The target is large ribosomal subunit protein uL23 from bacteria.

Target sequence: MNLTPYDIIIRPIITEKSSRQMENNKYTFEVNKDANKIQIKKAISEIFKVKVDSVHTIKVRSKPKRLGVHLGRSRSWKKAIVTLKPGERIEFFEGANI

Starting binder sequence: QPLASFFVDLPKKGEKYELKIFKINPPEEVDEDTIRYFLLIEYRKEGGKNIPTFIDVYFDKKDKNITIDDIIEKVKEVFKEQKEKQ

Backbone model:
């Protein structure tokens, strides 16, 4: 199964915690659940044209639990914390507020 | 092999950007009335290098049959607003 870089990296995860980690050159992404560390490293390097030091993956088991009457959906996803080499950085476009 | 390619003019700054969309994620519900699309794009100022990034755009949940053209127009608006602020 050959995933393109665009199939591997789904979206950035931007929270208070992940934003603080960007100060330490760590960037958090949702990634394809079938992608391994090597594929993720290559994908980030190719998409963002940066040098990657390491990748740490975490399988997140999301237990949708809310709305009393309506049951949500159980959805697992994979998180990747990507550490870039010193001097590398990724800037995300932050014009999201309309 | 972008999904779309288009230009955004910033006349106040005398700048023109070429934008390319490479991926449009499935829509996400943000709240009861709002959906969001994350897009992987590249943008380039004339004479410059392509800069990859993610951009998000928002639609009212009541909007039906959102097309790629609708998404493109939103991307243009968001990109222009952000660049003109800076």
């Amino acid at each position: 199964m050959n995933l393109t870089p665009y199939d591997i990296i789904i979206r950035p995860i931007i929270t208070e915690k992940s934003s603080r980690q960007m100060e330490n050159n760590k960037y958090t992404f949702e990634v394809n659940k079938d992608a391994n560390k090597i594929q993720i490293k290559k994908a980030i390097s190719e998409i963002f044209k940066v040098k990657v030091d390491s990748v740490h993956t975490i399988k997140v088991r999301s237990k949708p639990k809310r709305l009393g009457v309506h049951l949500g959906r159980s959805r697992s996803w994979k998180k990747a914390i990507v550490t870039l080499k010193p001097g590398e950085r990724i800037e995300f476009f932050e014009g999201a507020n309309i | 092999q972008p999904l779309a390619s288009f230009f955004v003019d910033l006349p106040k700054k005398g700048e023109k950007y070429e934008l390319k969309i490479f991926k449009i994620n499935p829509p996400e519900e943000v709240d009861e009335d709002t959906i969001r699309y994350f897009l992987l794009i590249e943008y380039r100022k004339e004479g410059g290098k392509n800069i990859p990034t993610f951009i998000d755009v928002y639609f009212d949940k009541k909007d039906k049959n959102i097309t790629i053209d609708d998404i493109i127009e939103k991307v243009k608006e968001v990109f222009k607003e952000q660049k003109e602020k800076q």

All structures and binding outcomes described here come from computation, and none has been measured.

## Candidate 1: K23I + Y58L

Binder K23, in strand 2, lies against target Y6 and hydrogen-bonds to its backbone, while binder Y58, in strand 5, contacts target A96. Modeling suggests that, upon K23I + Y58L, the binder loses affinity, so the starting design remains the baseline. The candidate cannot be placed reliably on the target, and neither substitution can be singled out.

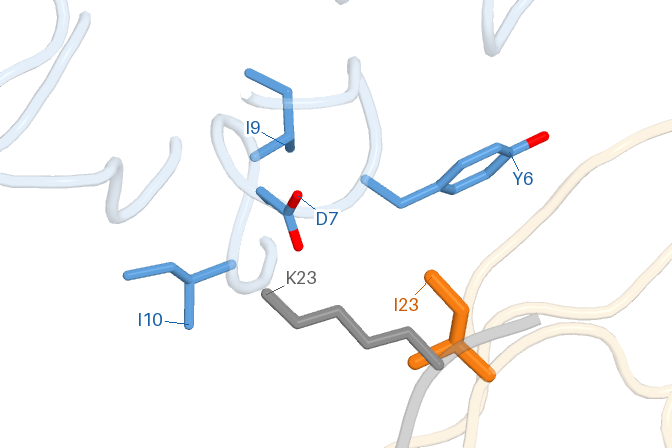
K23I, with the old side chain in gray, the new one in orange, and target Y6, D7, I9 and I10 in blue. Only one of the repeated predictions is pictured each time, with dashes for its possible hydrogen bonds; a bond that most other predictions lack is treated as absent in the text.

## Candidate 2: S5K + P52Q

Binder S5, in strand 1, has no stable target contact, whereas P52, in strand 5, rests on target I47 and F48. For predicted binding, S5K + P52Q is beneficial, and both substitutions enter the baseline. Q52 keeps the I47 contact and hydrogen-bonds to target Y6, and binder D56 gains backbone hydrogen bonds with target F93 and G95. Because K5 remains unengaged, better strand pairing through Q52 is a plausible explanation, although neither substitution is tested alone.

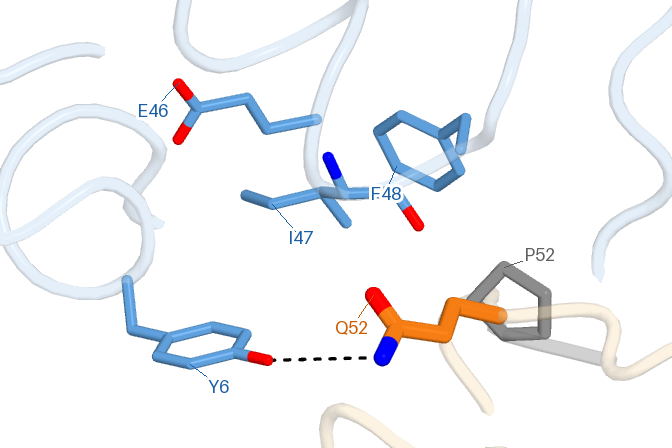
P52Q with target Y6, E46, I47 and F48.

## Candidate 3: L40W + Q82F

Binder L40, in strand 4, contacts target Y6. Q82, in the binder's helix, touches target F93 and hydrogen-bonds to the backbone of F92 and E94. The computed consequence of L40W + Q82F is that binding worsens greatly, and the pair is dropped. No reliable bound arrangement emerges, so crowding and lost hydrogen bonds are only possible causes.

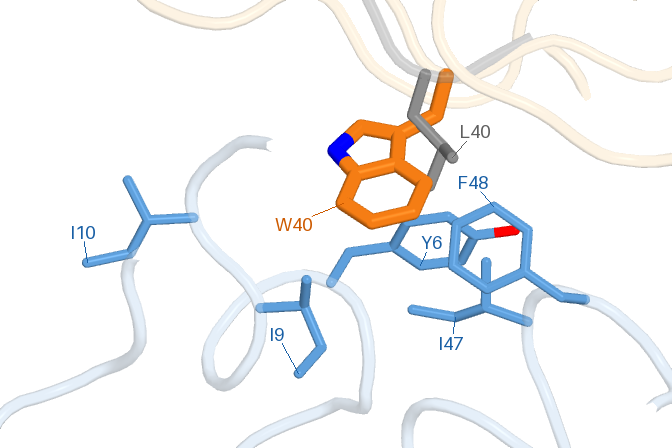
L40W with target Y6, I9, I10, I47 and F48.

## Candidate 4: F38T

The substitution F38T is made in strand 4, where the binder's ring lies against target R11 and P12. The predicted outcome is an improvement, and T38 is carried forward. Its hydroxyl hydrogen-bonds to R11, suggesting that a small polar side chain suits this charged neighbor. The gain comes despite the loss of binder Q52's hydrogen bond to target Y6 and of the backbone bonds from binder F54 and D56 to target F93.

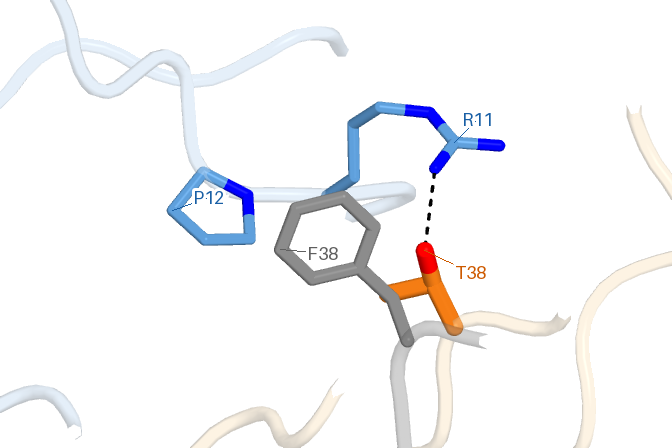
F38T beside target R11 and P12.

## Candidate 5: F7I

Binder F7, in strand 1, makes no persistent contact with the target. Modeling suggests that, upon F7I, the binder retains about the same affinity, and the baseline keeps F7. The isoleucine is equally unengaged, which probably explains the indifference.

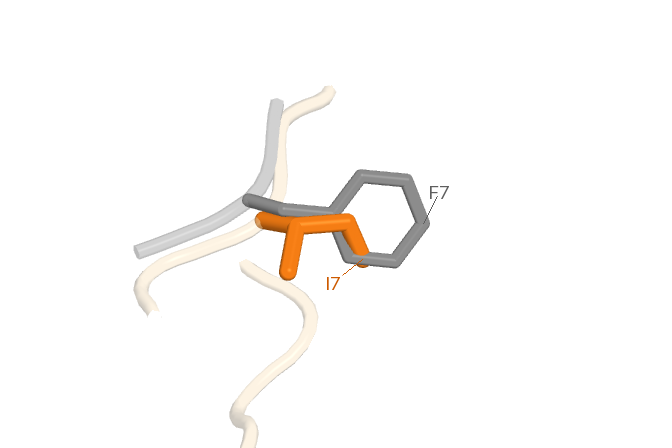
F7I, with no target residue near enough to be drawn.

## Candidate 6: T53W + F79M

Binder T53, in strand 5, and F79, in the helix, both contact target F93, and T53 also hydrogen-bonds to the backbone of target E91. For predicted binding, T53W + F79M is strongly detrimental, and the baseline stands. The complex is too uncertain to interpret, though either substitution could disturb the fit around F93.

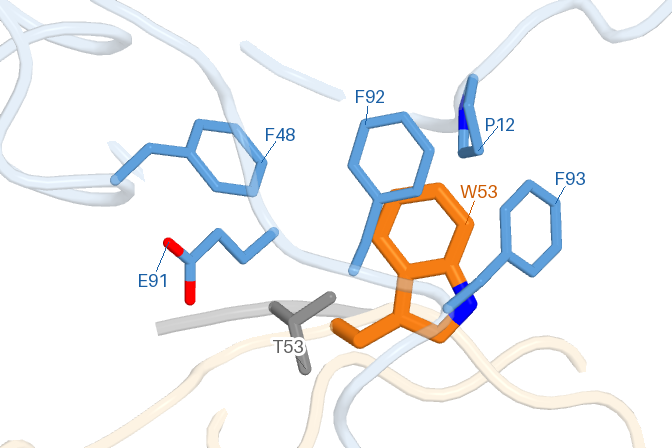
T53W with target P12, F48, E91, F92 and F93.

## Candidate 7: K5S + D56N

Binder K5 has no lasting target contact, and D56, in strand 5, now hydrogen-bonds to the backbone of target N97. The modeled consequence of K5S + D56N is that binding improves, giving a new baseline with the original serine restored.

S5 stays unengaged, while N56 contacts and hydrogen-bonds to target E94 and pairs with the backbone of F93 and G95. Binder Y58 also bonds to E94, and the hydrogen bonds from binder Q52 and F54 return, although binder F22 and K23 no longer rest on target Y6. Removing a negative charge beside E94 probably helps the strand settle, but D56N is not tested separately.

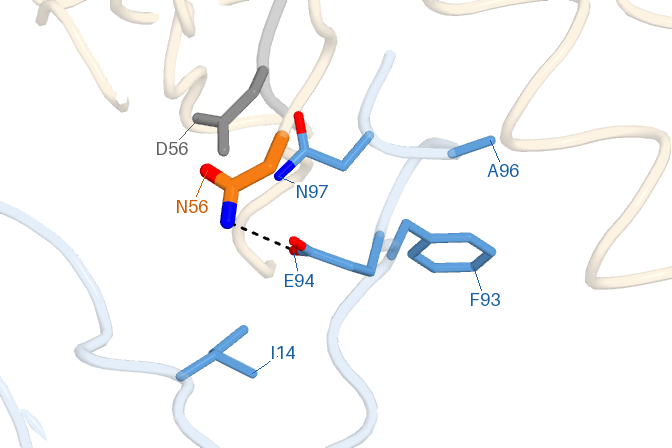
D56N with target I14, F93, E94, A96 and N97.

## Candidate 8: Q82W

The substitution Q82W replaces a helix glutamine that touches target F93 and hydrogen-bonds to E91 and to the backbone of F92 and E94. The predicted outcome is a steep decline, and Q82 is retained. Tryptophan contacts F93 and E94 and keeps the E94 backbone bond, but the other hydrogen bonds disappear, as does the salt bridge from binder K83 to target E91. The bulky ring apparently cannot replace an amide that both donates and accepts hydrogen bonds.

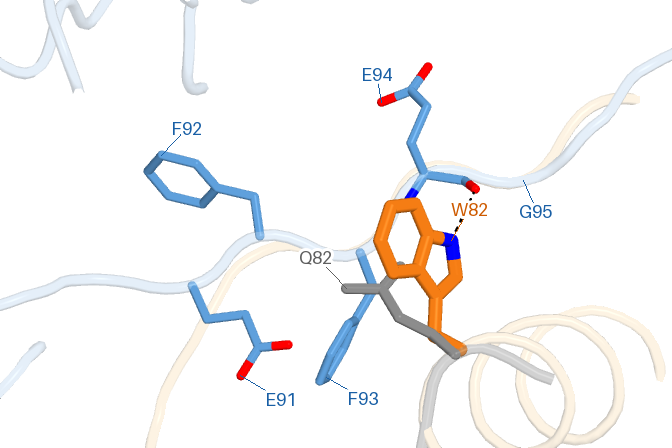
Q82W with the target loop from E91 to G95.

## Candidate 9: N25M + F59L

Binder N25, in strand 2, hydrogen-bonds to the backbone of target I10, and F59, in strand 5, grazes target I98. Modeling suggests that, upon N25M + F59L, the binder loses affinity, so neither is kept. M25 lies against I10 without the hydrogen bond, and L59 has no stable contact. The missing polar bond may matter, but the two effects cannot be separated.

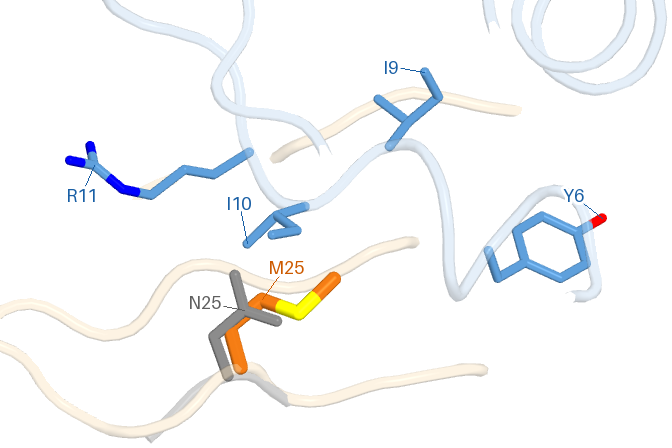
N25M with target Y6, I9, I10 and R11.

## Candidate 10: R36E

Binder R36, in strand 4, sits near the like charge of target R11. For predicted binding, R36E is strongly detrimental, and arginine stays. The glutamate forms no stable contact with R11, while binder T53 loses its contact with target F93, and binder F54 loses both its F92 contact and its backbone bond to F93. Local contacts do not explain this result, though R36 may help organize the binder's own sheet.

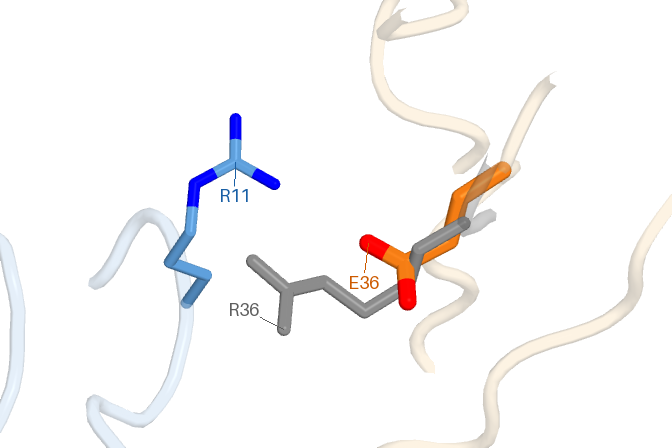
R36E beside target R11.

## Candidate 11: N56L

Binder N56 hydrogen-bonds to target E94 and pairs with the backbone of F93 and G95. The computed consequence of N56L is that binding holds, leaving the baseline unchanged. Leucine preserves the backbone pairing and contacts target I14 and E94, perhaps offsetting the lost side-chain hydrogen bond. Either uncharged residue thus seems to suit this position.

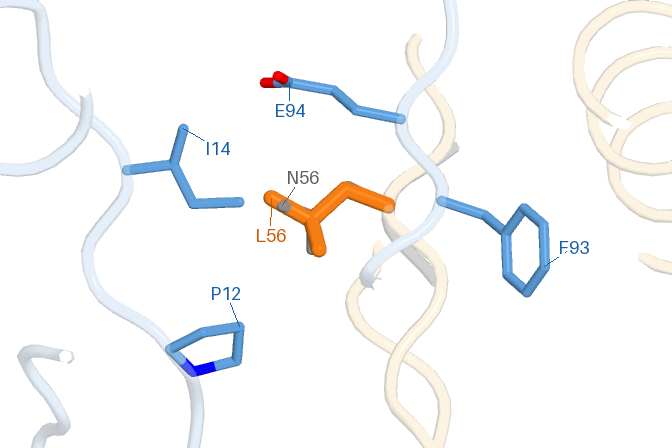
N56L with target P12, I14, F93 and E94.

## Candidate 12: E28Y + Q82W

The change E28Y + Q82W affects two polar sites. Binder E28, in strand 3, forms a salt bridge with target R11 near the like-charged E30, and Q82 bonds to target E91, F92 and E94. The expected outcome for binding is a large decline, and the pair is discarded. Y28 makes no stable contact, and W82 again keeps only the hydrogen bond to E94. Since Q82W alone is very damaging, the cost of E28Y remains unknown.

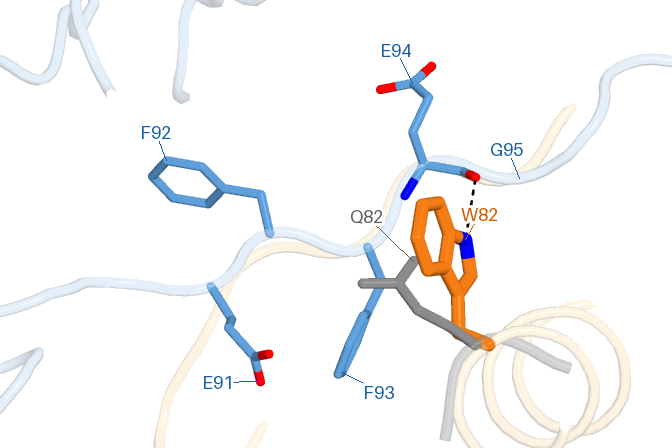
Q82W with target E91, F92, F93, E94 and G95.

## Candidate 13: F54I

Binder F54, in strand 5, nestles among target I9, I10, R11, P12, F29, F48 and F92. Modeling suggests that, upon F54I, the binder loses much of its affinity, so F54 remains. Isoleucine keeps the backbone bond to target F93, but its side chain reaches only P12 and F48, and binder E28 loses its salt bridge. The smaller, branched residue probably underfills this largely hydrophobic pocket.

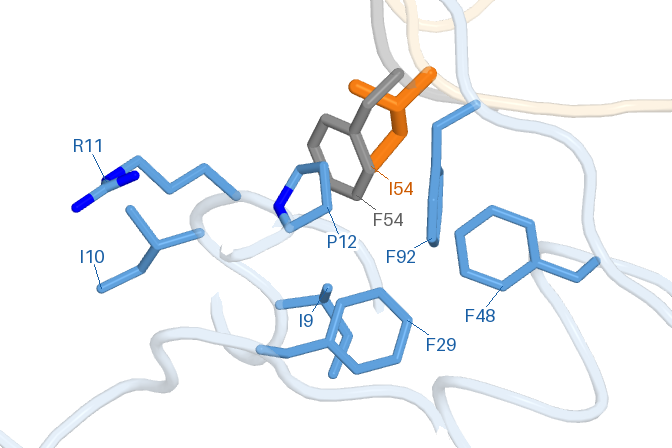
F54I with target I9, I10, R11, P12, F29, F48 and F92.

## Candidate 14: T38Y + F79M

In the baseline, binder T38 rests against target R11, and binder F79 against target F93. For predicted binding, T38Y + F79M is strongly detrimental, and neither is adopted. Y38 contacts R11 and P12, as the original phenylalanine does, and M79 still touches F93, but binder Y58 and V78 lose hold of target E94. Restoring a ring at position 38 may undo the earlier gain, although F79M, shared with candidate 6, could equally be responsible.

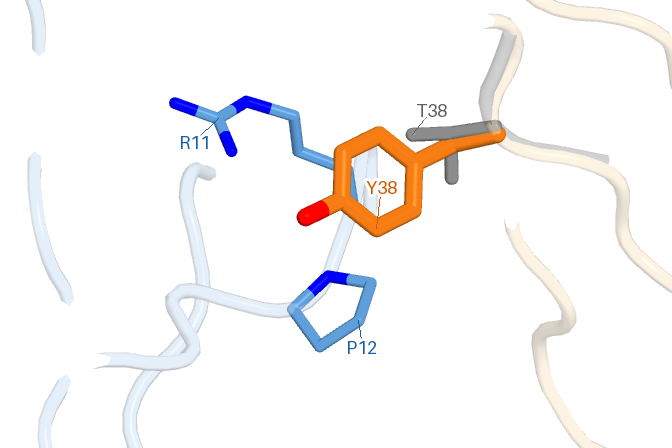
T38Y beside target R11 and P12.

## Candidate 15: A4K + Q82I

Binder A4, in strand 1, lacks a stable target contact, whereas Q82 hydrogen-bonds to target E91, F92 and E94. The modeled consequence of A4K + Q82I is that binding worsens sharply, and the baseline is kept. K4 remains unengaged, and I82 retains only the contact with target F93. As with tryptophan, the binder's K83 salt bridge is lost, again suggesting that the glutamine supports a polar network.

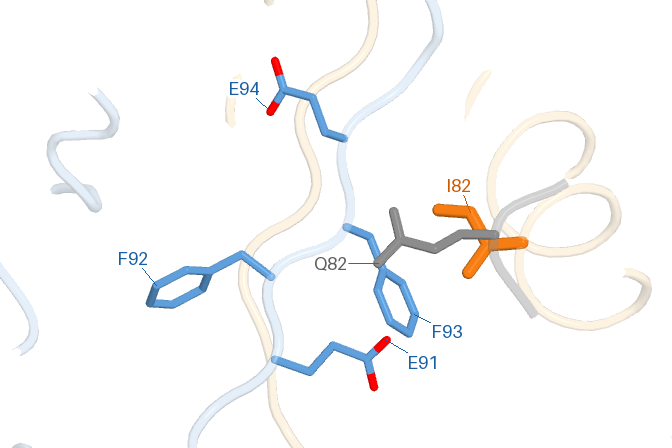
Q82I with target E91, F92, F93 and E94.

## Candidate 16: F22L

The substitution F22L is made in strand 2, where the binder's phenylalanine no longer contacts the target consistently. The predicted outcome is an improvement, and L22 joins the baseline. Leucine only brushes target Y6, so the contacts do not readily explain the gain.

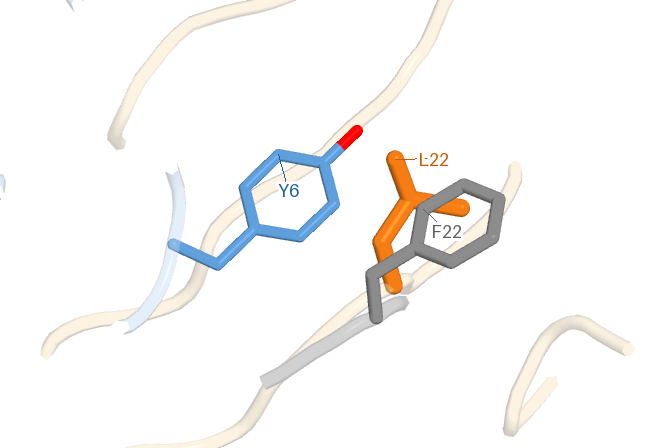
F22L beside target Y6.

## The resulting design and the target's preferences

Candidate 16 is the best design overall, with far better predicted binding than the start, from which it differs by F22L + F38T + P52Q + D56N.

Final binder sequence: QPLASFFVDLPKKGEKYELKILKINPPEEVDEDTIRYTLLIEYRKEGGKNIQTFINVYFDKKDKNITIDDIIEKVKEVFKEQKEKQ

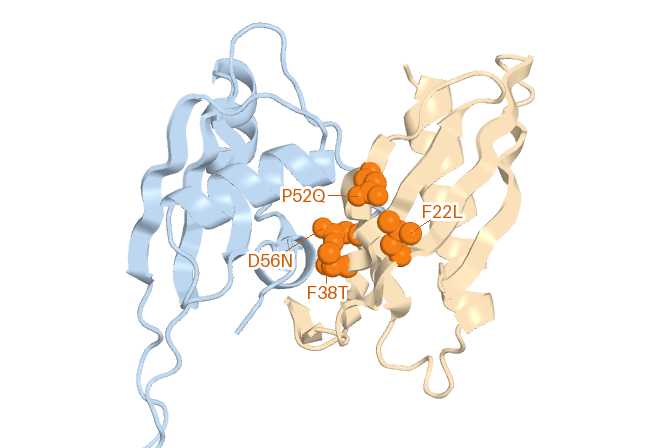
The final complex, with the target in pale blue, the binder in pale orange, and side chains that differ from the start as orange spheres.

The predictions favor a binder whose strand 5 pairs with the target backbone at F93 and G95 while placing an aromatic ring, F54, in the pocket around target P12, F48 and F92. Binder Y43, T53, I55, V78 and F79 surround the ring of target F93. Along the same target loop, the models favor glutamine at binder position 82 and an uncharged asparagine or leucine at 56, with binder Y58 and K83 engaging target E94 and E91, respectively.

Elsewhere on the binder, they favor a small polar threonine at 38, leucine over phenylalanine at 22, and arginine over glutamate at 36. Binder K23, N25, E28 and Q52 supply polar contacts to target Y6, I10 and R11, although their individual value is untested. The clearest changes to avoid, according to the predictions, are shrinking F54, replacing Q82 with a hydrophobic residue, and reversing the charge of R36. Tryptophan at binder position 40 or 53, tyrosine at 38 and methionine at 79 are also suspect, but only on the evidence of paired substitutions.